The starting design is a 121-residue nanobody modelled against a YunG family protein from Streptomyces. All structures and binding effects described here are computed, and none is measured.

Target sequence: MIPWNLPDIDTGLRASWAADTCSPDDLARCSWQPSNPAWGHCDITALIVNDIFGGDLMVGEVHCGGEQQGFHWWNRLPSGVELDLTREQFQDGQTVTAARVVERPPGPLPRGWEEYLLLRERVIKNLGYLPGPAVRPSRDRRSTAGSDHHGPR

Starting nanobody: QVQLVESGGGLVQAGGSLRLSCAASGRTSSYYNMGWFRQAPGKEREFVAVVELRFGVTDYAHSVKGRFTISRDNAKNTVYLQMNSLKPEDTAVYYCAVSSSTRPRKNYDYWGQGTQVTVSS

The predicted pose of the binder on its target:
């Protein structure tokens, strides 16, 4: 049972995206910027949404100027609603086409696995675990009070 | 360094099938895409098929879609190209390649030696 709703997950992910969770493949090409925090996170964000809500992983082709630049991942929830929290990363002139379901690979991924684990841990810390009663231990079980930052550790 | 070795080429009658293999060795963990290209005599090399190595996403040139299937075996660091319903126009040297670029059809870093496919009518 997942205690979080969609707005909580959206908020937690946005607070968690940083350079250290960005895809290494994208970092080899360009720098992550705070002004476009979703950039370089579509694949592992889709994995985390899939962890929480289930459903399907979706993939599409990113095109600009008549050339495919790569792939884009997002989600289709069990309800059938499509959810693309990272679509905002794309600039004018970029389009996503040829949408289809992809099978989730067994982990770990050959690349981006550490970034996925880091992002997942950060999202959980930022949202907290809310099993019902609001009482939280006020002591050492929480690793720190540092709630948000895009520079970690 | 990555080394790529293609195999499985040969002569086949139109309508027939062939399965190409490309075994990769060396440091393969940094590559995003692995693909097949082909070059017919007197023509430029053209994209055939690609598999994206994390999620297994595939893409194909329009001319081969529905007839060719790219697949992979991660345990062996090998990709395959199953070519069905072959046509004389498919005659070419087929090359395997790997790329550290997110672009599935361009900017490939390492290439194999090629394997000849000849489709007779």
């Amino acid at each position: 049972m997942i205690p979080w709703n969609l707005p909580d997950i959206d908020t937690g992910l946005r607070a968690s995206w940083a350079a250290d969770t960005c895809s290494p493949d994208d970092l080899a090409r360009c720098s992550w910027q705070p002004s476009n925090p979703a950039w370089g996170h579509c694949d592992i964000t889709a994995l985390i949404v899939n962890d929480i809500f289930g459903g399907d992983l979706m993939v599409g082709e990113v095109h600009c100027g008549g050339e495919q630049q790569g792939f884009h991942w997002w989600n289709r929830l069990p309800s059938g609603v499509e959810l693309d929290l990272t679509r905002e990363q794309f600039q004018d002139g970029q389009t996503v086409t040829a949408a289809r379901v992809v099978e989730r690979p067994p982990g770990p991924l050959p690349r981006g696995w550490e970034e996925y684990l880091l992002l997942r841990e950060r999202v959980i810390k930022n949202l907290g675990y809310l099993p019902g009663p609001a009482v939280r231990p006020s002591r050492d079980r929480r690793s720190t009070a540092g709630s948000d930052h895009h520079g970690p550790r | 360094q990555v080394q790529l070795v293609e195999s499985g080429g040969g002569l086949v009658q139109a309508g027939g099938s062939l399965r190409l293999s490309c075994a990769a060795s060396g440091r393969t963990s940094s590559y995003y895409n692995m693909g097949w290209f082909r070059q017919a005599p007197g023509k430029e090399r053209e994209f055939v098929a690609v598999v994206e190595l994390r999620f297994g996403v595939t893409d194909y040139a329009h001319s081969v879609k529905g007839r060719f299937t790219i697949s992979r075996d991660n345990a062996k660091n090998t990709v395959y190209l199953q070519m069905n319903s072959l046509k004389p126009e498919d005659t070419a040297v087929y090359y395997c390649a790997v790329s550290s670029s997110t672009r599935p059809r361009k900017n490939y870093d390492y290439w194999g030696q090629g394997t000849q496919v000849t489709v007779s009518s």

Numbering is sequential along each chain, without an antibody scheme. In the binder's CDR2, E52, F55 and V57 lie around target W73, while R54 forms a salt bridge with target D43. CDR1 meets target D25 and R111, and CDR3 runs along the target strand from E67 to F71. All mutations are in the binder.

## Candidate 1

Computed for R103K+P104L: much weaker binding than the starting design. In CDR3, R103 forms a salt bridge with target E67, and P104 rests against target Q68 and F71. The variant has no reliable placement. Lysine keeps the charge but shortens the reach, and leucine removes proline's backbone restraint; either could be responsible.

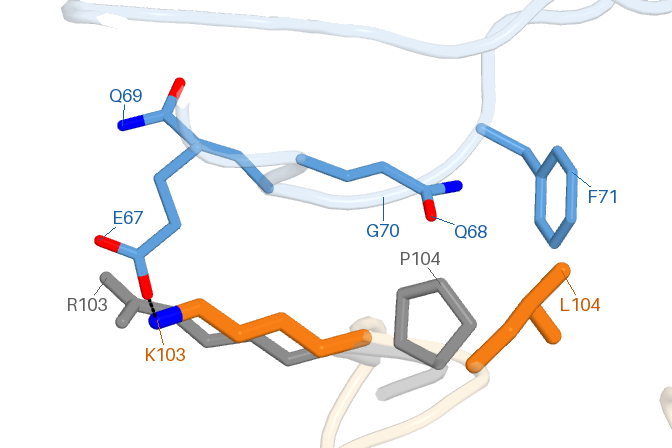
R103K+P104L beside target E67 to F71, with old side chains gray, new ones orange and target residues blue. Dashes in these pictures mark polar contacts in a single prediction; the text goes by what most predictions agree on, which may be fewer bonds.

## Candidate 2

For F55G, the predicted call is far worse. The CDR2 phenylalanine lies among target D43, L47, W73, P105 and L109, a mostly nonpolar pocket. Glycine leaves nothing to fill it, which probably explains why no dependable complex emerges.

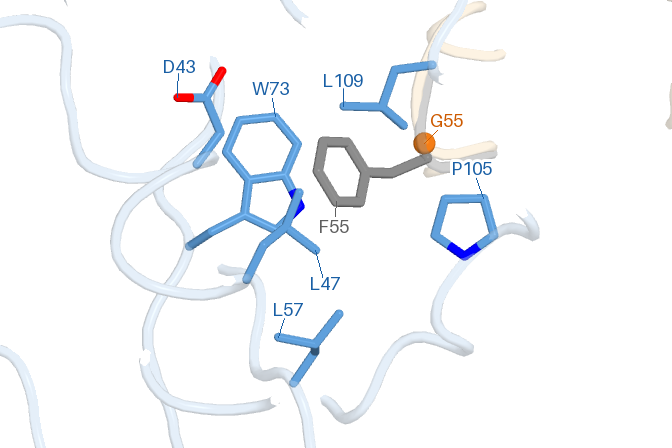
F55G laid onto the earlier pose, with target L47, W73, P105 and L109.

## Candidate 3

For the Y32F+V57I variant, modelled affinity falls. Without its hydroxyl, CDR1 residue 32 keeps target D25 but loses R111. In CDR2, the larger isoleucine stays against target V59 and F71 and exchanges W73 for V102. The cost cannot be assigned to either mutation alone.

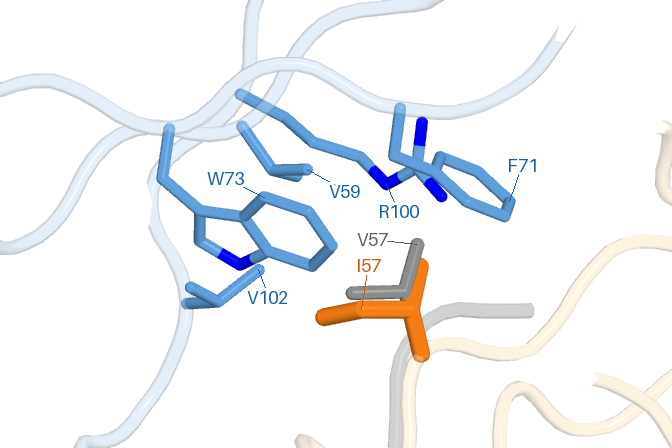
V57I with target V59, F71, W73 and V102.

## Candidate 4

The F55I variant's predicted binding falls far short of the best design so far. Isoleucine is hydrophobic, yet the binder finds no settled position. The pocket at target L47 and W73 appears to need more than nonpolar character, plausibly the length and flat face of an aromatic ring.

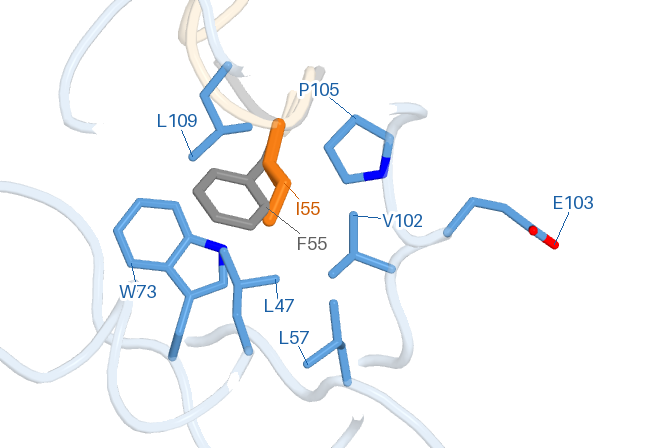
F55I laid onto the earlier pose, with target L47, W73, P105 and L109.

## Candidate 5

Predicted affinity for the S101H variant stays about the same. Neither serine nor histidine makes a lasting target contact from this CDR3 position, so the ring seems to be tolerated without contributing. The mutation is not kept.

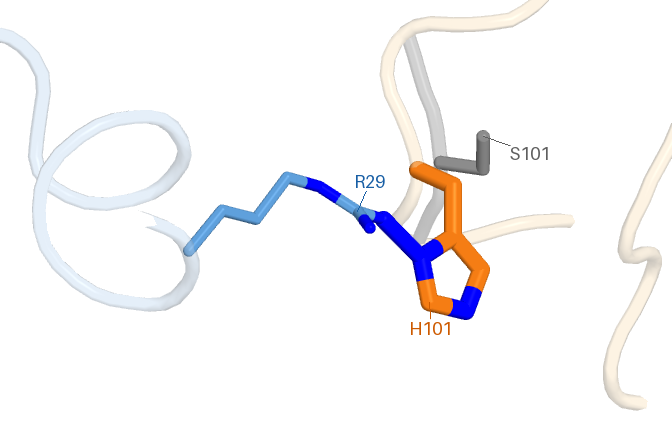
S101H with target R29.

## Candidate 6

As a result of L53A, predicted affinity is lost. The CDR2 leucine only grazes target P110. Alanine sits against target R111 instead, and the neighbouring binder R54 loses its contact with P110. Leucine may therefore help position the loop despite having little direct contact.

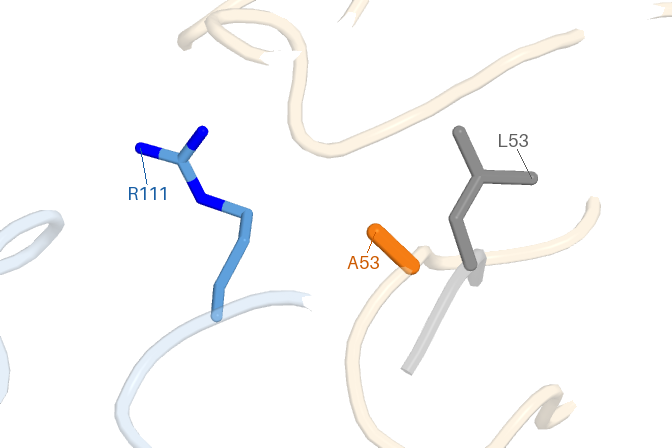
L53A with target R111.

## Candidate 7

Computed for S30A+L53Y: much weaker binding. S30 in CDR1 and L53 in CDR2 only brush target R111 and P110, respectively, yet the variant cannot be placed with confidence. Such slight contacts do not explain the loss, although a bulky tyrosine might disturb CDR2.

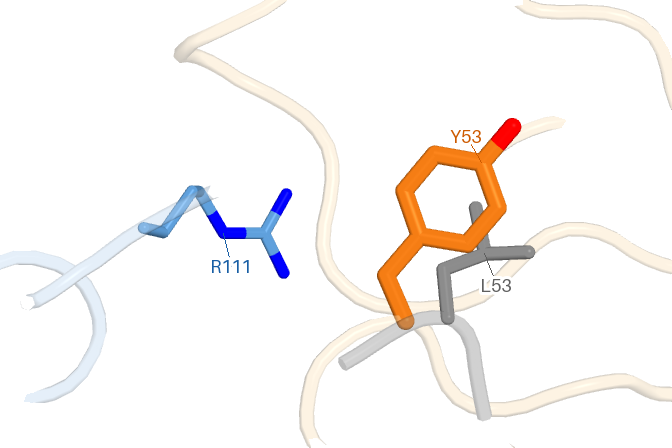
L53Y with target R111.

## Candidate 8

For T102L+R103L, the predicted call is far worse. In CDR3, T102 hydrogen-bonds to the backbone of target Q69, and R103 pairs with target E67. Leucine side chains can supply neither interaction, and no reliable binding mode remains. This polar stretch probably suits them poorly, though their effects are not separated.

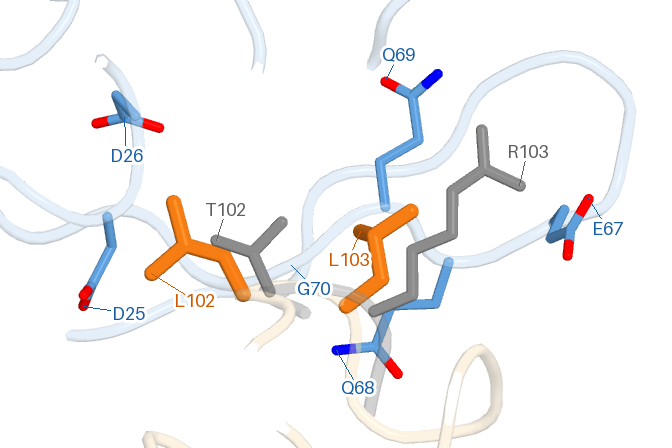
T102L+R103L laid onto the earlier pose, with target D25, E67, Q68 and Q69.

## Candidate 9

For the D59Q variant, modelled affinity rises. The CDR2 aspartate places its negative charge near target E61, also negative. Glutamine is neutral and longer, and it hydrogen-bonds to target E61 and Q68. Replacing a repulsion with polar bonds is the likely source of the gain. D59Q becomes the best design so far and is carried into subsequent candidates.

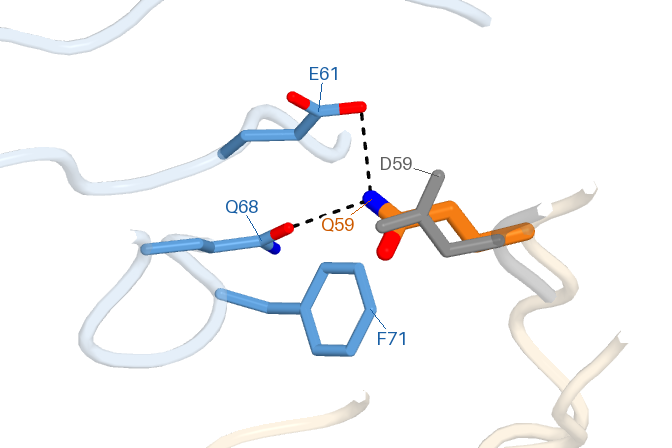
D59Q with target E61, Q68 and F71.

## Candidate 10

The L53R+F55K variant is predicted to underperform the D59Q design by a wide margin, and its position on the target is unresolved. Lysine would put a charge into the nonpolar pocket that F55 fills, while arginine adds another near target P110 and R111. The result agrees with the other F55 replacements, but L53R may also contribute.

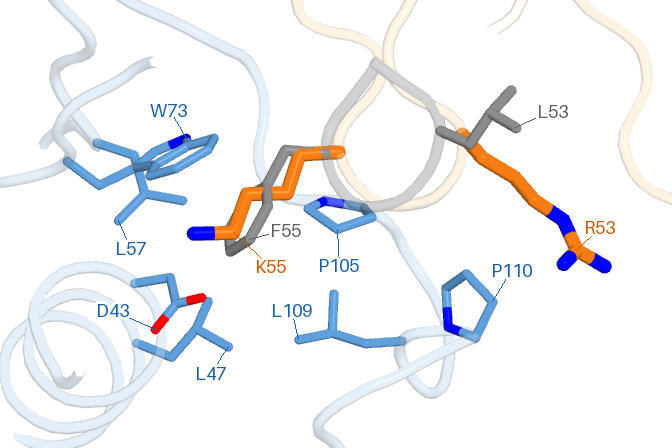
L53R+F55K laid onto the earlier pose, with target D43, L47, W73 and P110.

## Candidate 11

Predicted affinity for the P104V variant goes down sharply. Proline's contacts with target Q68 and F71 give way to a glancing one with Q69, and the binder shifts. Binder Y32 leaves target D25 and F55 leaves target D43. New contacts, including binder S100 with target D25, apparently do not compensate.

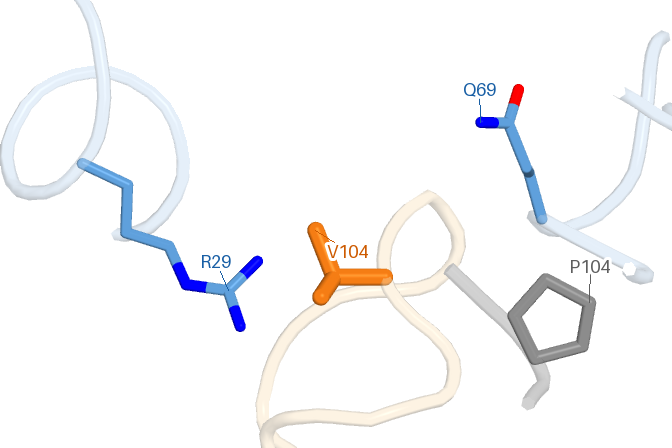
P104V with target R29 and Q69, the old binder laid onto the new pose.

## Candidate 12

As a result of P104G, modelled affinity is lost, though less than with valine. Glycine also only skims target Q69, and the binder shifts with the same Y32 and F55 losses. Fresh contacts, including binder T28 with target R111 and binder V50 with target F71, may soften the cost. In this background, proline seems to hold CDR3 against the target strand.

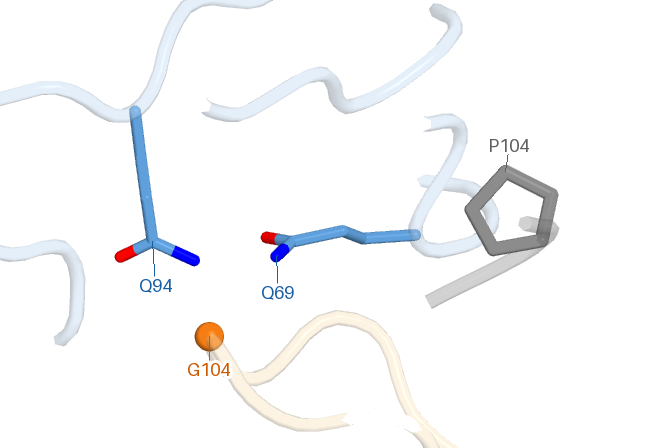
P104G with target Q69 and Q94, the old binder laid onto the new pose.

## Candidate 13

Computed for E52D+V57G: much weaker binding. Both CDR2 residues lie against target F71 and W73, and V57 also meets target V59. Shortening one side chain and removing the other probably uncovers this aromatic patch, and the variant yields no trustworthy complex. The individual contributions are unknown.

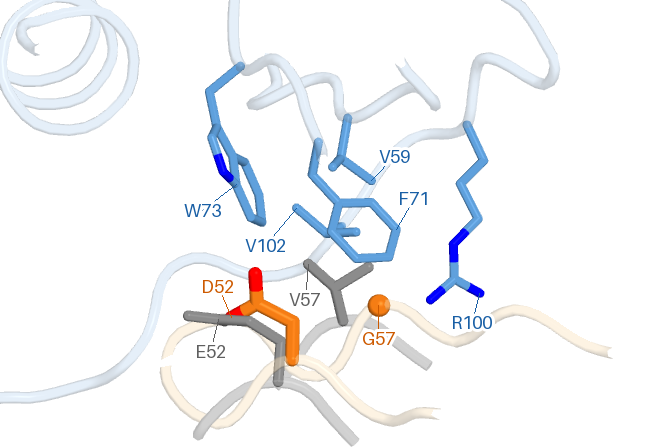
E52D+V57G with target V59, F71 and W73.

## Candidate 14

For S29G+L53F, the predicted call is far worse, with no well-defined placement. Binder S29 and L53 have only marginal contact with target R111 and P110, so lost contacts explain little. As with S30A+L53Y, a ring at position 53 accompanies a large loss, but glycine could also loosen CDR1.

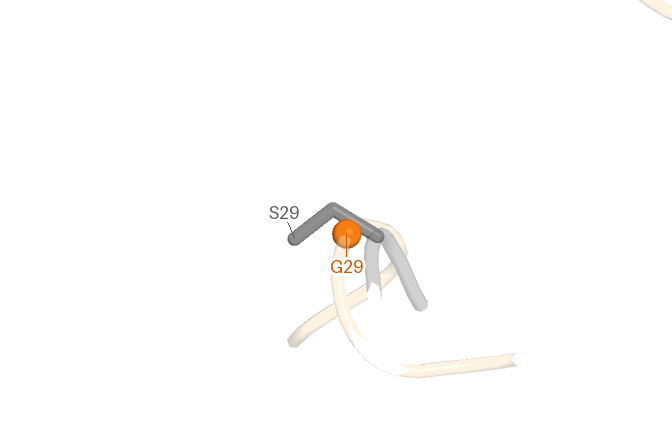
S29G laid onto the earlier pose, with no target residue close enough to be drawn.

## Candidate 15

For the N33L+P104V variant, modelled affinity rises. V104 now lies along target Q68, Q69, G70 and F71 and forms a backbone-to-backbone hydrogen bond with Q69. Unlike proline, valine has a backbone NH available for such pairing. Elsewhere, binder S30 takes over from Y31 in hydrogen-bonding to target R111, binder R54 moves off R111, and binder V57 gains target V102.

Because P104V alone is strongly unfavorable in the same background, the reversal depends on N33L. Yet CDR1 residue 33 only grazes target F71 before and after, so its effect is probably indirect, perhaps through support for CDR3. N33L is not tested alone. Both mutations join D59Q in the best design so far.

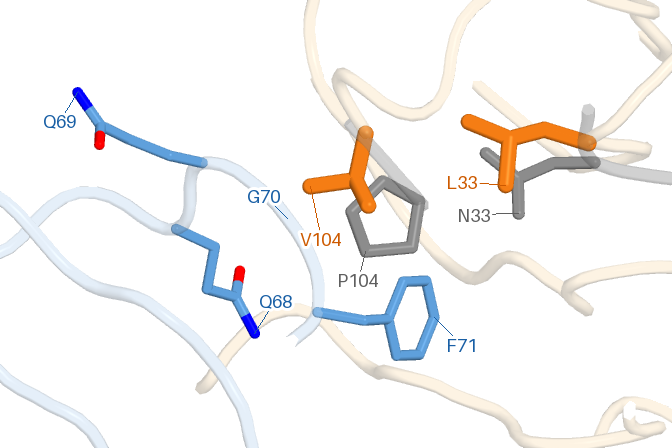
N33L+P104V with target Q68, Q69, G70 and F71.

## Candidate 16

The V57L variant's predicted binding falls far below the best design so far. Valine fits among target V59, F71 and V102, whereas leucine leaves the complex without a reliable arrangement. Together with the candidates containing isoleucine and glycine, this suggests a site closely matched to valine's size and shape.

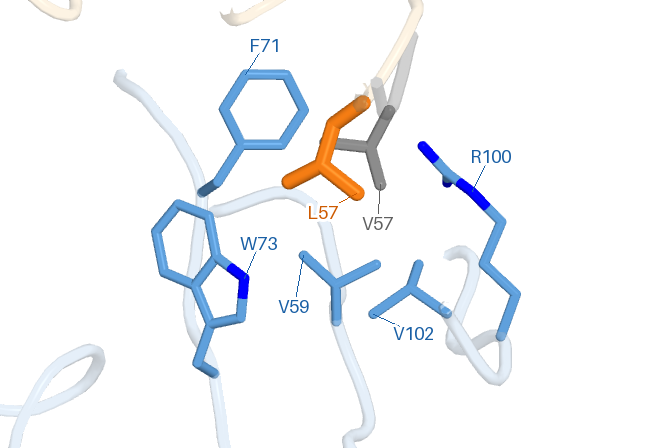
V57L with target V59, F71, W73 and V102.

## Candidate 17

Predicted affinity for the S30R+S100R variant stays about the same. In CDR3, the new arginine settles against target D25, which serine only brushes, but binder Y32 and T102 lose their contacts with that residue. CDR1 position 30 gives up its backbone hydrogen bond to target R111, while binder R54 regains contact there. Gains and losses appear to cancel, and neither mutation is kept.

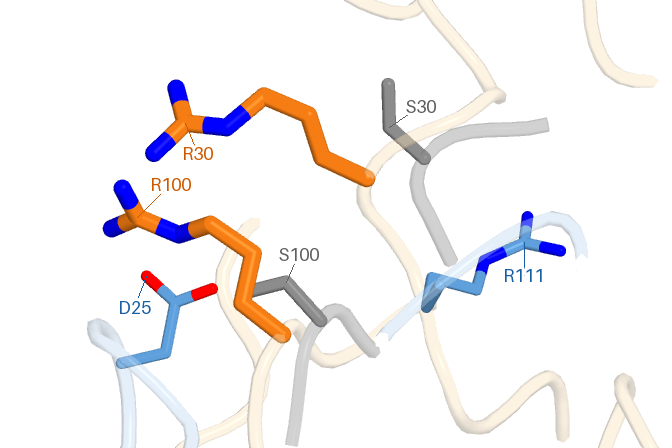
S30R+S100R with target D25 and R111.

## What the predictions favor

The best design overall is candidate 15, carrying N33L+D59Q+P104V. Its predicted binding is far better than that of the starting design, and its interface is modelled with confidence.

Final nanobody: QVQLVESGGGLVQAGGSLRLSCAASGRTSSYYLMGWFRQAPGKEREFVAVVELRFGVTQYAHSVKGRFTISRDNAKNTVYLQMNSLKPEDTAVYYCAVSSSTRVRKNYDYWGQGTQVTVSS

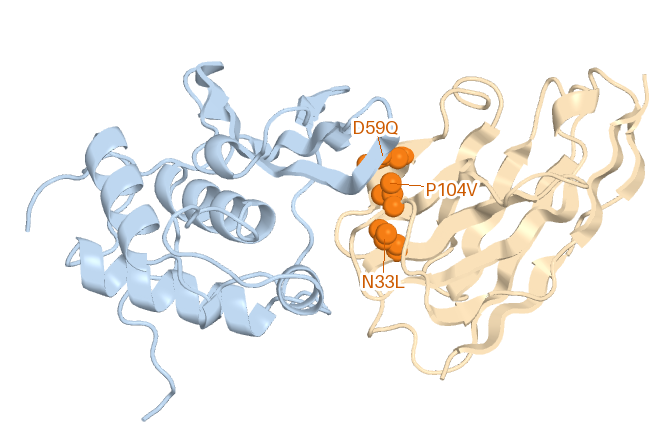
The final complex, with the target pale blue, the binder pale orange and side chains that differ from the start as orange spheres.

The predictions favor a closely fitted CDR2. Binder position 55 needs phenylalanine, among the residues tried, against target L47, W73 and P105. Position 57 favors a compact valine among target V59, F71 and V102. Binder E52 covers target F71 and W73, R54 supplies a positive charge for target D43, and leucine is the preferred residue at 53. Position 59 favors neutral, polar glutamine, which in the final model rests against target E61 and F71 and hydrogen-bonds to the G70 backbone.

CDR3 does best following the target strand from Q68 to F71, with V104 pairing to the Q69 backbone, provided L33 is present. Polar groups flank this contact: binder T102 hydrogen-bonds to target D25, and R105 to target Q68. Binder R103 ends up near the like-charged target R29, so its original salt bridge appears dispensable in this arrangement. In CDR1, Y32 lies against target D25 and R111, and the S30 backbone bonds to R111.

The predictions argue against a negative charge beside target E61, removing the ring at binder 55, resizing 57, and replacing P104 on its own. Aromatic or charged residues at 53 and leucines at 102 and 103 also look unfavorable, although that evidence comes only from paired mutations.